Nanobody design against the sigma-70 region 2 domain-containing protein of Puia dinghuensis

The starting design is a 119-residue nanobody (VHH) that lies across a mostly helical face of its target, the RNA polymerase sigma-70 region 2 domain-containing protein from Puia dinghuensis. All structures and binding effects here are computed, not measured.

Target sequence: MKNQAPKPKTQQAMKEMDPYAEEQELLLALEKREVKAFLRLFKDYNDDLMIFAYSQLNNQKKAEETVQELFEELWSAGRFKEIKPPIYKFLVGELSRICESKISQ

Starting design: QVQLVESGGGLVQAGGSLRLSCAASGSISSVLSMGWYRQAPGKQRELVAAIISSGITYYADSVKGRFTISRDNAKNTVYLQMNSLKPGDTAVYYCNLLNLVDSVIYRYWGQGTQVTVSS

The two are predicted to dock like this:
């Protein structure tokens, strides 16, 4: 689950200010291949995933490249229907798999 | 369940130094990293520096060589030593902590501390 954020006052105000505030709304938009939803996914998760990959690979450049690879695969293969909340669990799980493959030779 | 208490911000002339501190308490047995973000008016919050539980460190390119992050594990406290400060470093600085529990990242923020660098 993402970080602590202020509660919106109403459902309507939340959608007007931020159409992707809820994970379910973001995921529905991703399933439709909306570019704005994909950019939002990257904005919300990239830094934390890079830190996680860095913790696994102990190489900053390799960590950045691996996270980029994950996002490129998600977009090109259209795997957004596989994602279930919490989004972090899916992304960290997939990133872990990729990191493990890069560590083993 | 995590509390972060920041200190050390203030007003300083360009070329000066400041040291920020952030003490963590609460449910901190699964810490992945602690670090600092900053947000200037009208801009997005950006990652400045982080220290991983293993001890390796990350720095944004804009602060490399000028800022140093360090950790006192006994006190669960991280420090950001900021040297050679520039007006462009003016921002609210937020302590950040990431817990990793069952493949889920939980992100926590401090209240923020203002750093103002005058020319």
């Amino acid at each position: 689950m993402k970080n602590q954020a202020p509660k919106p006052k109403t459902q309507q105000a939340m959608k007007e200010m931020d159409p992707y505030a809820e994970e379910q709304e973001l995921l529905l938009a991703l399933e439709k291949r909306e570019v704005k939803a994909f950019l939002r996914l990257f904005k919300d998760y990239n830094d934390d995933l890079m830190i996680f990959a860095y913790s696994q690979l102990n190489n900053q450049k390799k960590a950045e490249e691996t996270v980029q690879e994950l996002f490129e695969e998600l977009w090109s293969a259209g795997r957004f229907k596989e994602i279930k909340p919490p989004i972090y669990k899916f992304l960290v799980g997939e990133l872990s798999r990729i990191c493990e493959s890069k560590i083993s030779q | 369940q995590v509390q972060l208490v920041e200190s050390g911000g203030g007003l300083v002339q360009a070329g000066g130094s400041l040291r920020l501190s952030c003490a963590a308490s609460g449910s901190i047995s699964s810490v992945l990293s602690m670090g600092w973000y900053r947000q200037a008016p009208g801009k997005q919050r950006e990652l400045v520096a982080a220290i991983i539980s293993s001890g390796i460190t990350y720095y944004a390119d804009s602060v490399k060589g000028r800022f140093t992050i360090s950790r006192d594990n006994a006190k669960n406290t991280v420090y950001l030593q900021m040297n050679s400060l520039k007006p462009g470093d003016t921002a609210v600085y937020y302590c950040n902590l990431l817990n990793l529990v069952d493949s889920v990242i939980y992100r926590y923020w401090g209240q923020g501390t203002q750093v103002t660098v005058s020319s």

Numbering is sequential along each chain, not by an antibody scheme. The binder's CDR1 meets target I51 and F52, while CDR2 gathers around target Y54, which hydrogen-bonds to the backbone of binder T57. CDR3 spans the target from D48 and F52 to Y88, K89 and V92, and framework W109 touches target N3. This design is the first running best.

Round 1. Variant R107N shows a large loss in predicted affinity for the target. In CDR3, R107 forms a salt bridge with target D48. Asparagine is shorter and uncharged, so it cannot make that ion pair, which may be why the variant has no reliably modelled binding position.

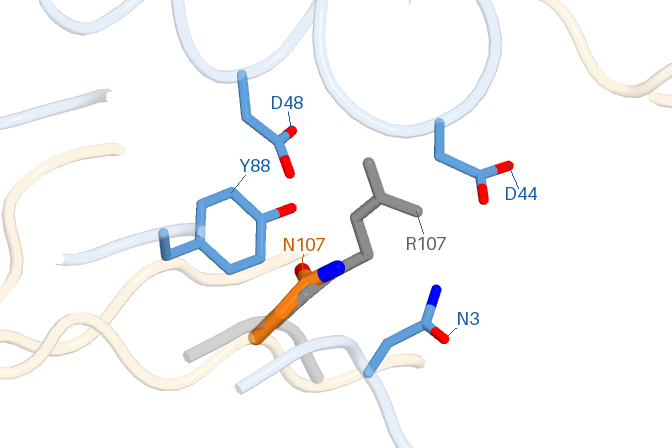
R107N laid onto the earlier pose near target N3, D44, D48 and Y88, with the old side chain gray, the new one orange and target residues blue. Here and below, any dashes link polar atoms that lie close in one sampled model; some don't hold up in repeat predictions, and the text doesn't count them.

Round 2. Built from the running best, the L100K variant is predicted to be much the weaker binder. L100 in CDR3 rests against the ring of target F52, whereas the lysine variant cannot be placed with confidence. A charged amine is probably a poor substitute for leucine on this nonpolar surface.

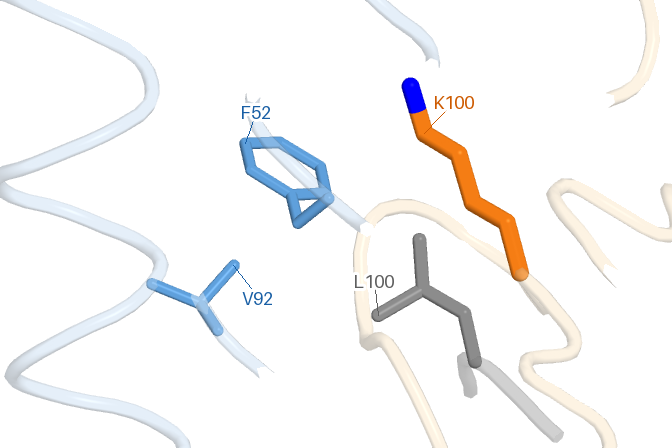
L100K with target F52 and V92.

Round 3. For R107Y, the affinity prediction is a steep decline from the running best. Tyrosine offers bulk and a hydroxyl, but no charge to sustain the salt bridge to target D48, and the modelled complex becomes uncertain. A large side chain alone does not seem to be enough here.

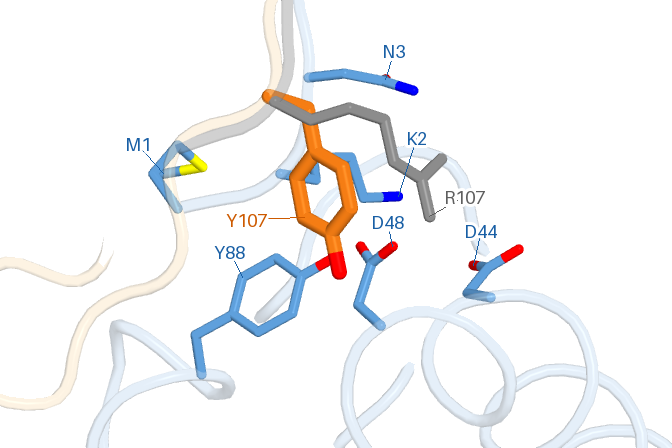
R107Y laid onto the earlier pose near target M1, K2, N3, D44, D48 and Y88.

Round 4. Of the running best and the I105F variant, the better predicted binder is the running best, by far. I105 in CDR3 sits against target D48, Y88 and V92. Phenylalanine keeps these and adds target L49 and F52. Elsewhere, binder L47 meets target I51, the backbone of binder Y59 hydrogen-bonds to target Q60, and binder S103 replaces V104 against target K89. The contacts do not explain the loss, though the ring may disturb how the loop sits.

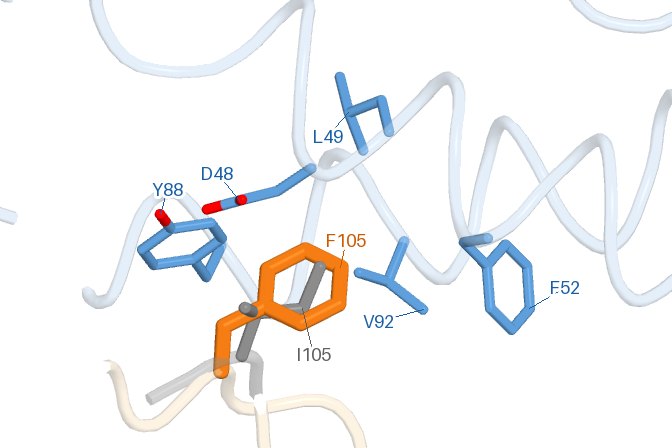
I105F with target D48, L49, F52, Y88 and V92.

Round 5. The prediction makes I52F a heavy loser for binding the target. The binder's I52, in CDR2, lies against target Y54 and S55, but with phenylalanine no dependable arrangement emerges. Both side chains are hydrophobic, so the likelier problem is fitting a larger, rigid ring against the helix.

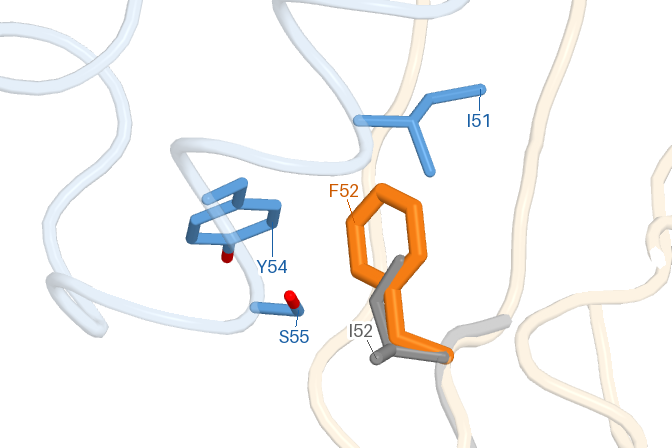
I52F laid onto the earlier pose near target I51, Y54 and S55.

Round 6. Variant Y58V brings a large loss in computed affinity. The binder's Y58, also in CDR2, covers target M50, Y54 and Q60. Valine is probably too short to span that patch, and the variant's position on the target is unresolved.

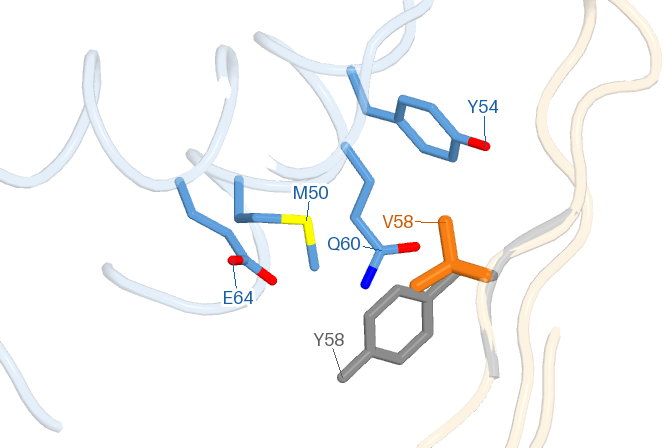
Y58V laid onto the earlier pose near target M50, Y54, Q60 and E64.

Round 7. Made from the running best, the L98K variant is expected to bind far more weakly. L98 in CDR3 touches target D48 and I51. Lysine stays against D48 and forms a salt bridge with it, but gives up I51, and the whole binder shifts. Binder L47 picks up target I51, while binder L32 leaves target I51 and F52, and binder I52 leaves target Y54. The new ion pair apparently cannot repay the lost hydrophobic contact.

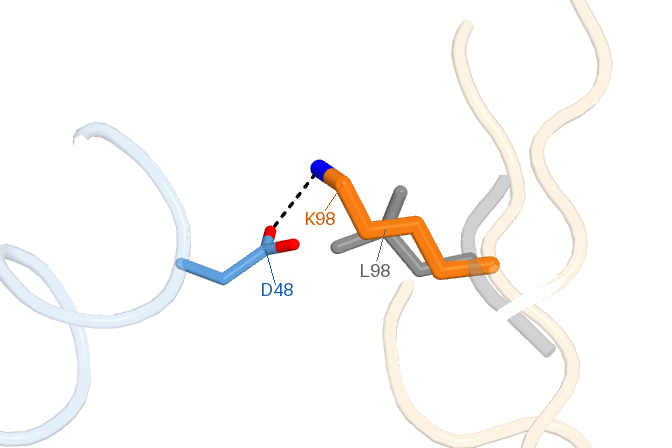
L98K with target D48, the old binder laid onto the new pose.

Round 8. With Y58T, predicted affinity falls far below that of the running best. The tyrosine's contacts with target M50, Y54 and Q60 give way to an uncertain complex. Threonine keeps a hydroxyl but is about as small as valine, so both results point to a need for the ring's reach and flat surface.

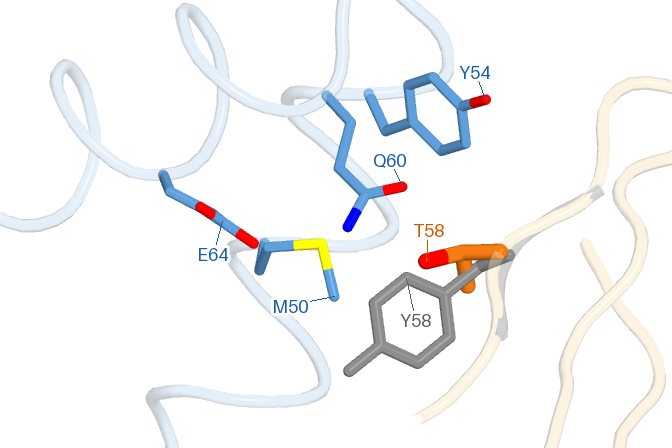
Y58T laid onto the earlier pose near target M50, Y54, Q60 and E64.

Round 9. Between the running best and the V104E variant, the prediction strongly favors the running best. V104 in CDR3 leans on target K89. Glutamate might seem a natural partner for lysine, yet the variant finds no convincing fit. Valine may be using the hydrocarbon part of the lysine, which would suit a carboxylate poorly.

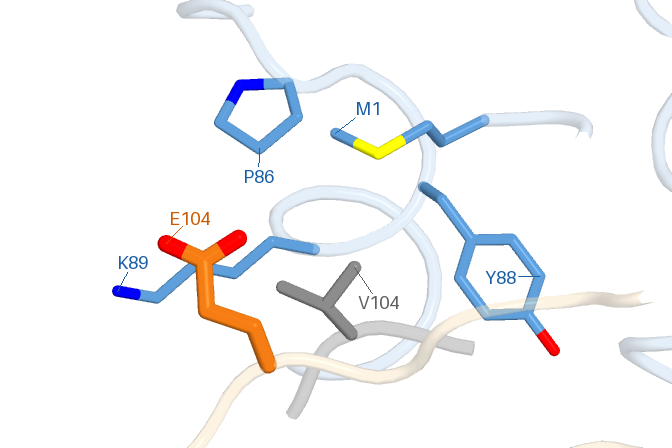
V104E with target M1, P86, Y88 and K89.

Round 10. R107K is a predicted winner for binding the target, and becomes the running best. Lysine keeps the salt bridge that arginine makes with target D48. Set beside asparagine and tyrosine, this suggests that positive charge is the essential feature. The contacts do not show why lysine outdoes arginine.

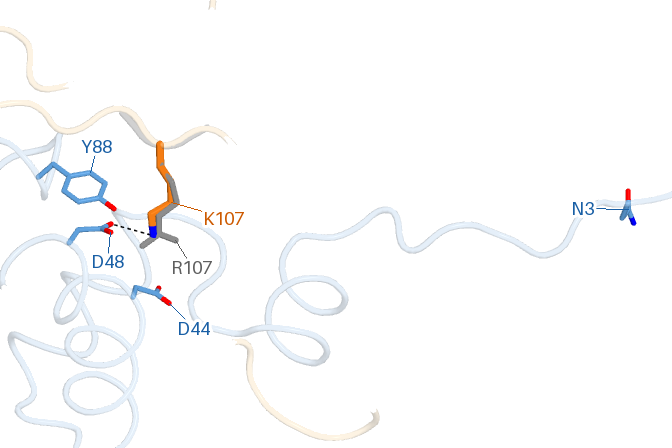
R107K with target N3, D44, D48 and Y88.

Round 11. Variant D102A, which also carries K107, suffers a large loss in predicted affinity. D102 in CDR3 only grazes target K89, yet with alanine the binder cannot be reliably positioned. So faint a contact hardly explains the result. The aspartate may attract the lysine from a distance or help shape the loop.

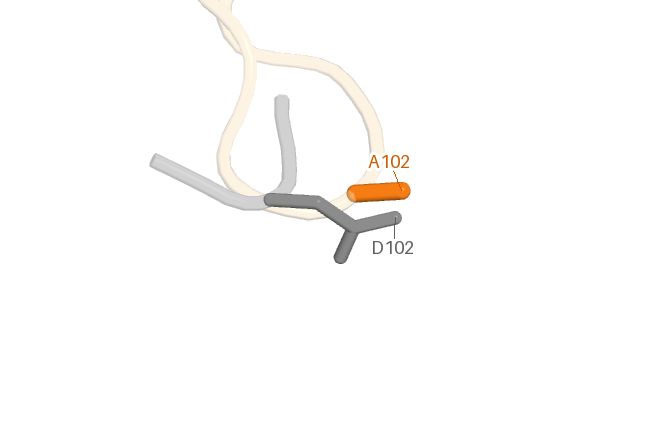
D102A, with no target residue close enough to be drawn.

Round 12. The S103R variant, built from the running best, is predicted to be the stronger binder and takes its place. In the previous design, S103 in CDR3 touches target V92. Arginine keeps that contact and extends to target K89 and G93. It forms no salt bridge, so the gain plausibly comes from its long side chain lying along the helix.

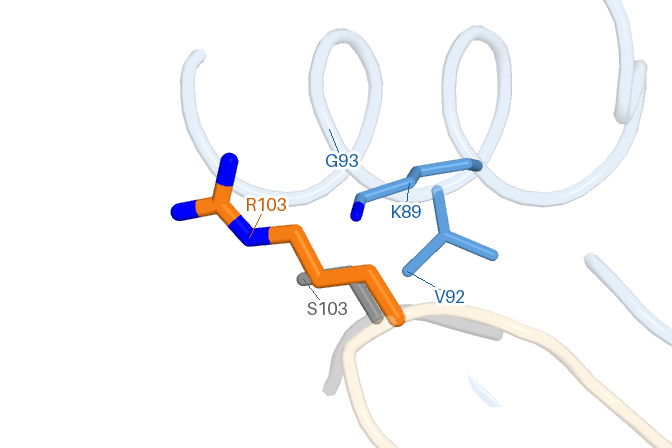
S103R with target K89, V92 and G93.

Round 13. The affinity forecast for K107Y is a sharp decline from the running best. Tyrosine again removes the charge that pairs with target D48, and no trustworthy complex results. Even with R103 present, the interface appears to depend on that salt bridge.

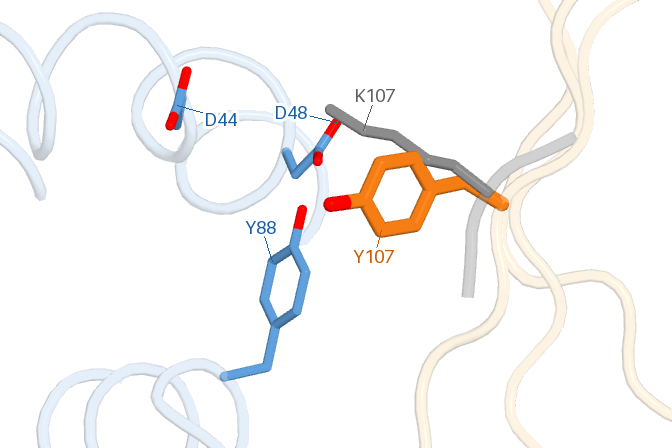
K107Y laid onto the earlier pose near target D44, D48 and Y88.

Round 14. Of the running best and the L32I variant, the running best is expected to bind much better. L32 in CDR1 contacts target I51 and F52, while isoleucine keeps only F52. In CDR3, R103 also loses target V92, and D102 loses the salt bridge it has by now formed with target K89. Moving the side chain's branch closer to the backbone seems enough to unsettle the wider interface.

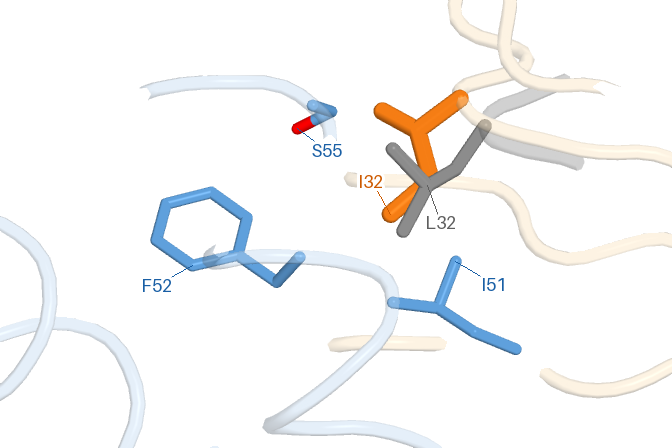
L32I with target I51, F52 and S55.

Round 15. L98G comes out as a heavy loser in predicted binding. Glycine removes the side chain that lies against target D48 and I51, and the binder's placement becomes unclear. A gap at the interface and a floppier CDR3 are both plausible causes.

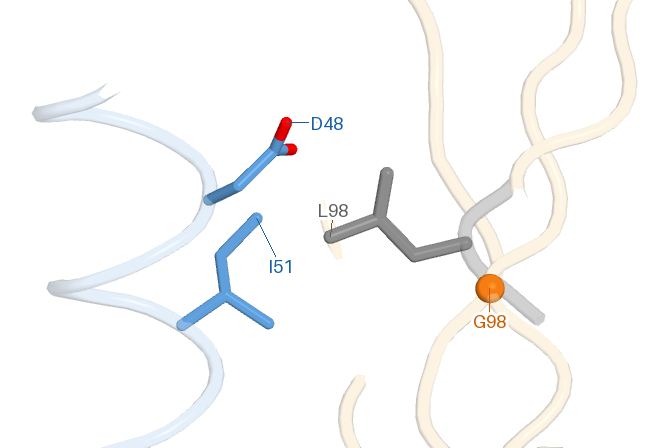
L98G with target D48 and I51.

Round 16. Variant L98Y gives a large loss in modelled affinity. With tyrosine replacing the leucine against target D48 and I51, there is no credible bound arrangement. Taken with lysine and glycine, this suggests that the site suits a medium-sized, nonpolar side chain.

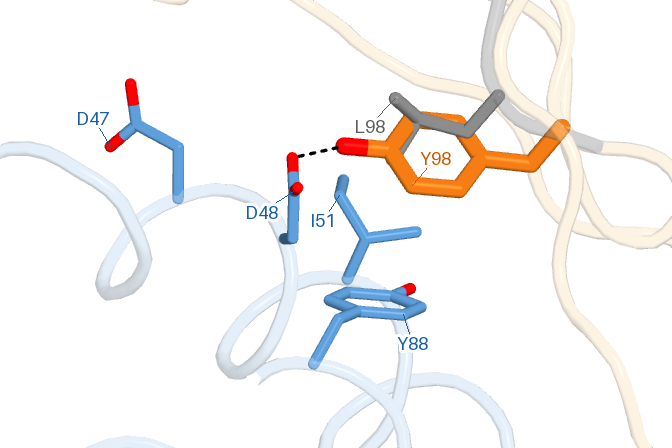
L98Y with target D47, D48, I51 and Y88.

The overall best is the round 12 design, which carries R107K and S103R. It is predicted to bind far better than the start, and its interface is modelled with confidence. Its framework residues Y37 and L47 also rest against target D47.

Final design: QVQLVESGGGLVQAGGSLRLSCAASGSISSVLSMGWYRQAPGKQRELVAAIISSGITYYADSVKGRFTISRDNAKNTVYLQMNSLKPGDTAVYYCNLLNLVDRVIYKYWGQGTQVTVSS

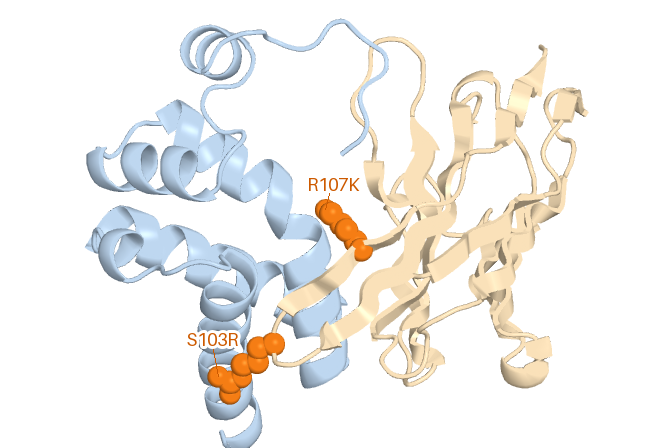
The whole final complex, target pale blue and binder pale orange, with the side chains changed by S103R and R107K as orange spheres.

For this target, the predictions favor a positive charge at binder position 107, opposite target D48, with lysine ahead of arginine. On the target's nonpolar patch at I51 and F52, they favor leucine at binder positions 32, 98 and 100. Around target Y54, they favor the binder's compact I52 and aromatic Y58. Along the target's Y88 to G93 stretch, the preferred CDR3 has acidic D102, long R103 and the branched aliphatic V104 and I105.

In the binder, the predictions argue against neutralizing 102 or 107, shrinking 58 or 98, placing rings at 52, 98 or 105, and putting charge at 98, 100 or 104. Even isoleucine at 32 is disfavored, and a new contact or salt bridge does not by itself mean stronger predicted binding.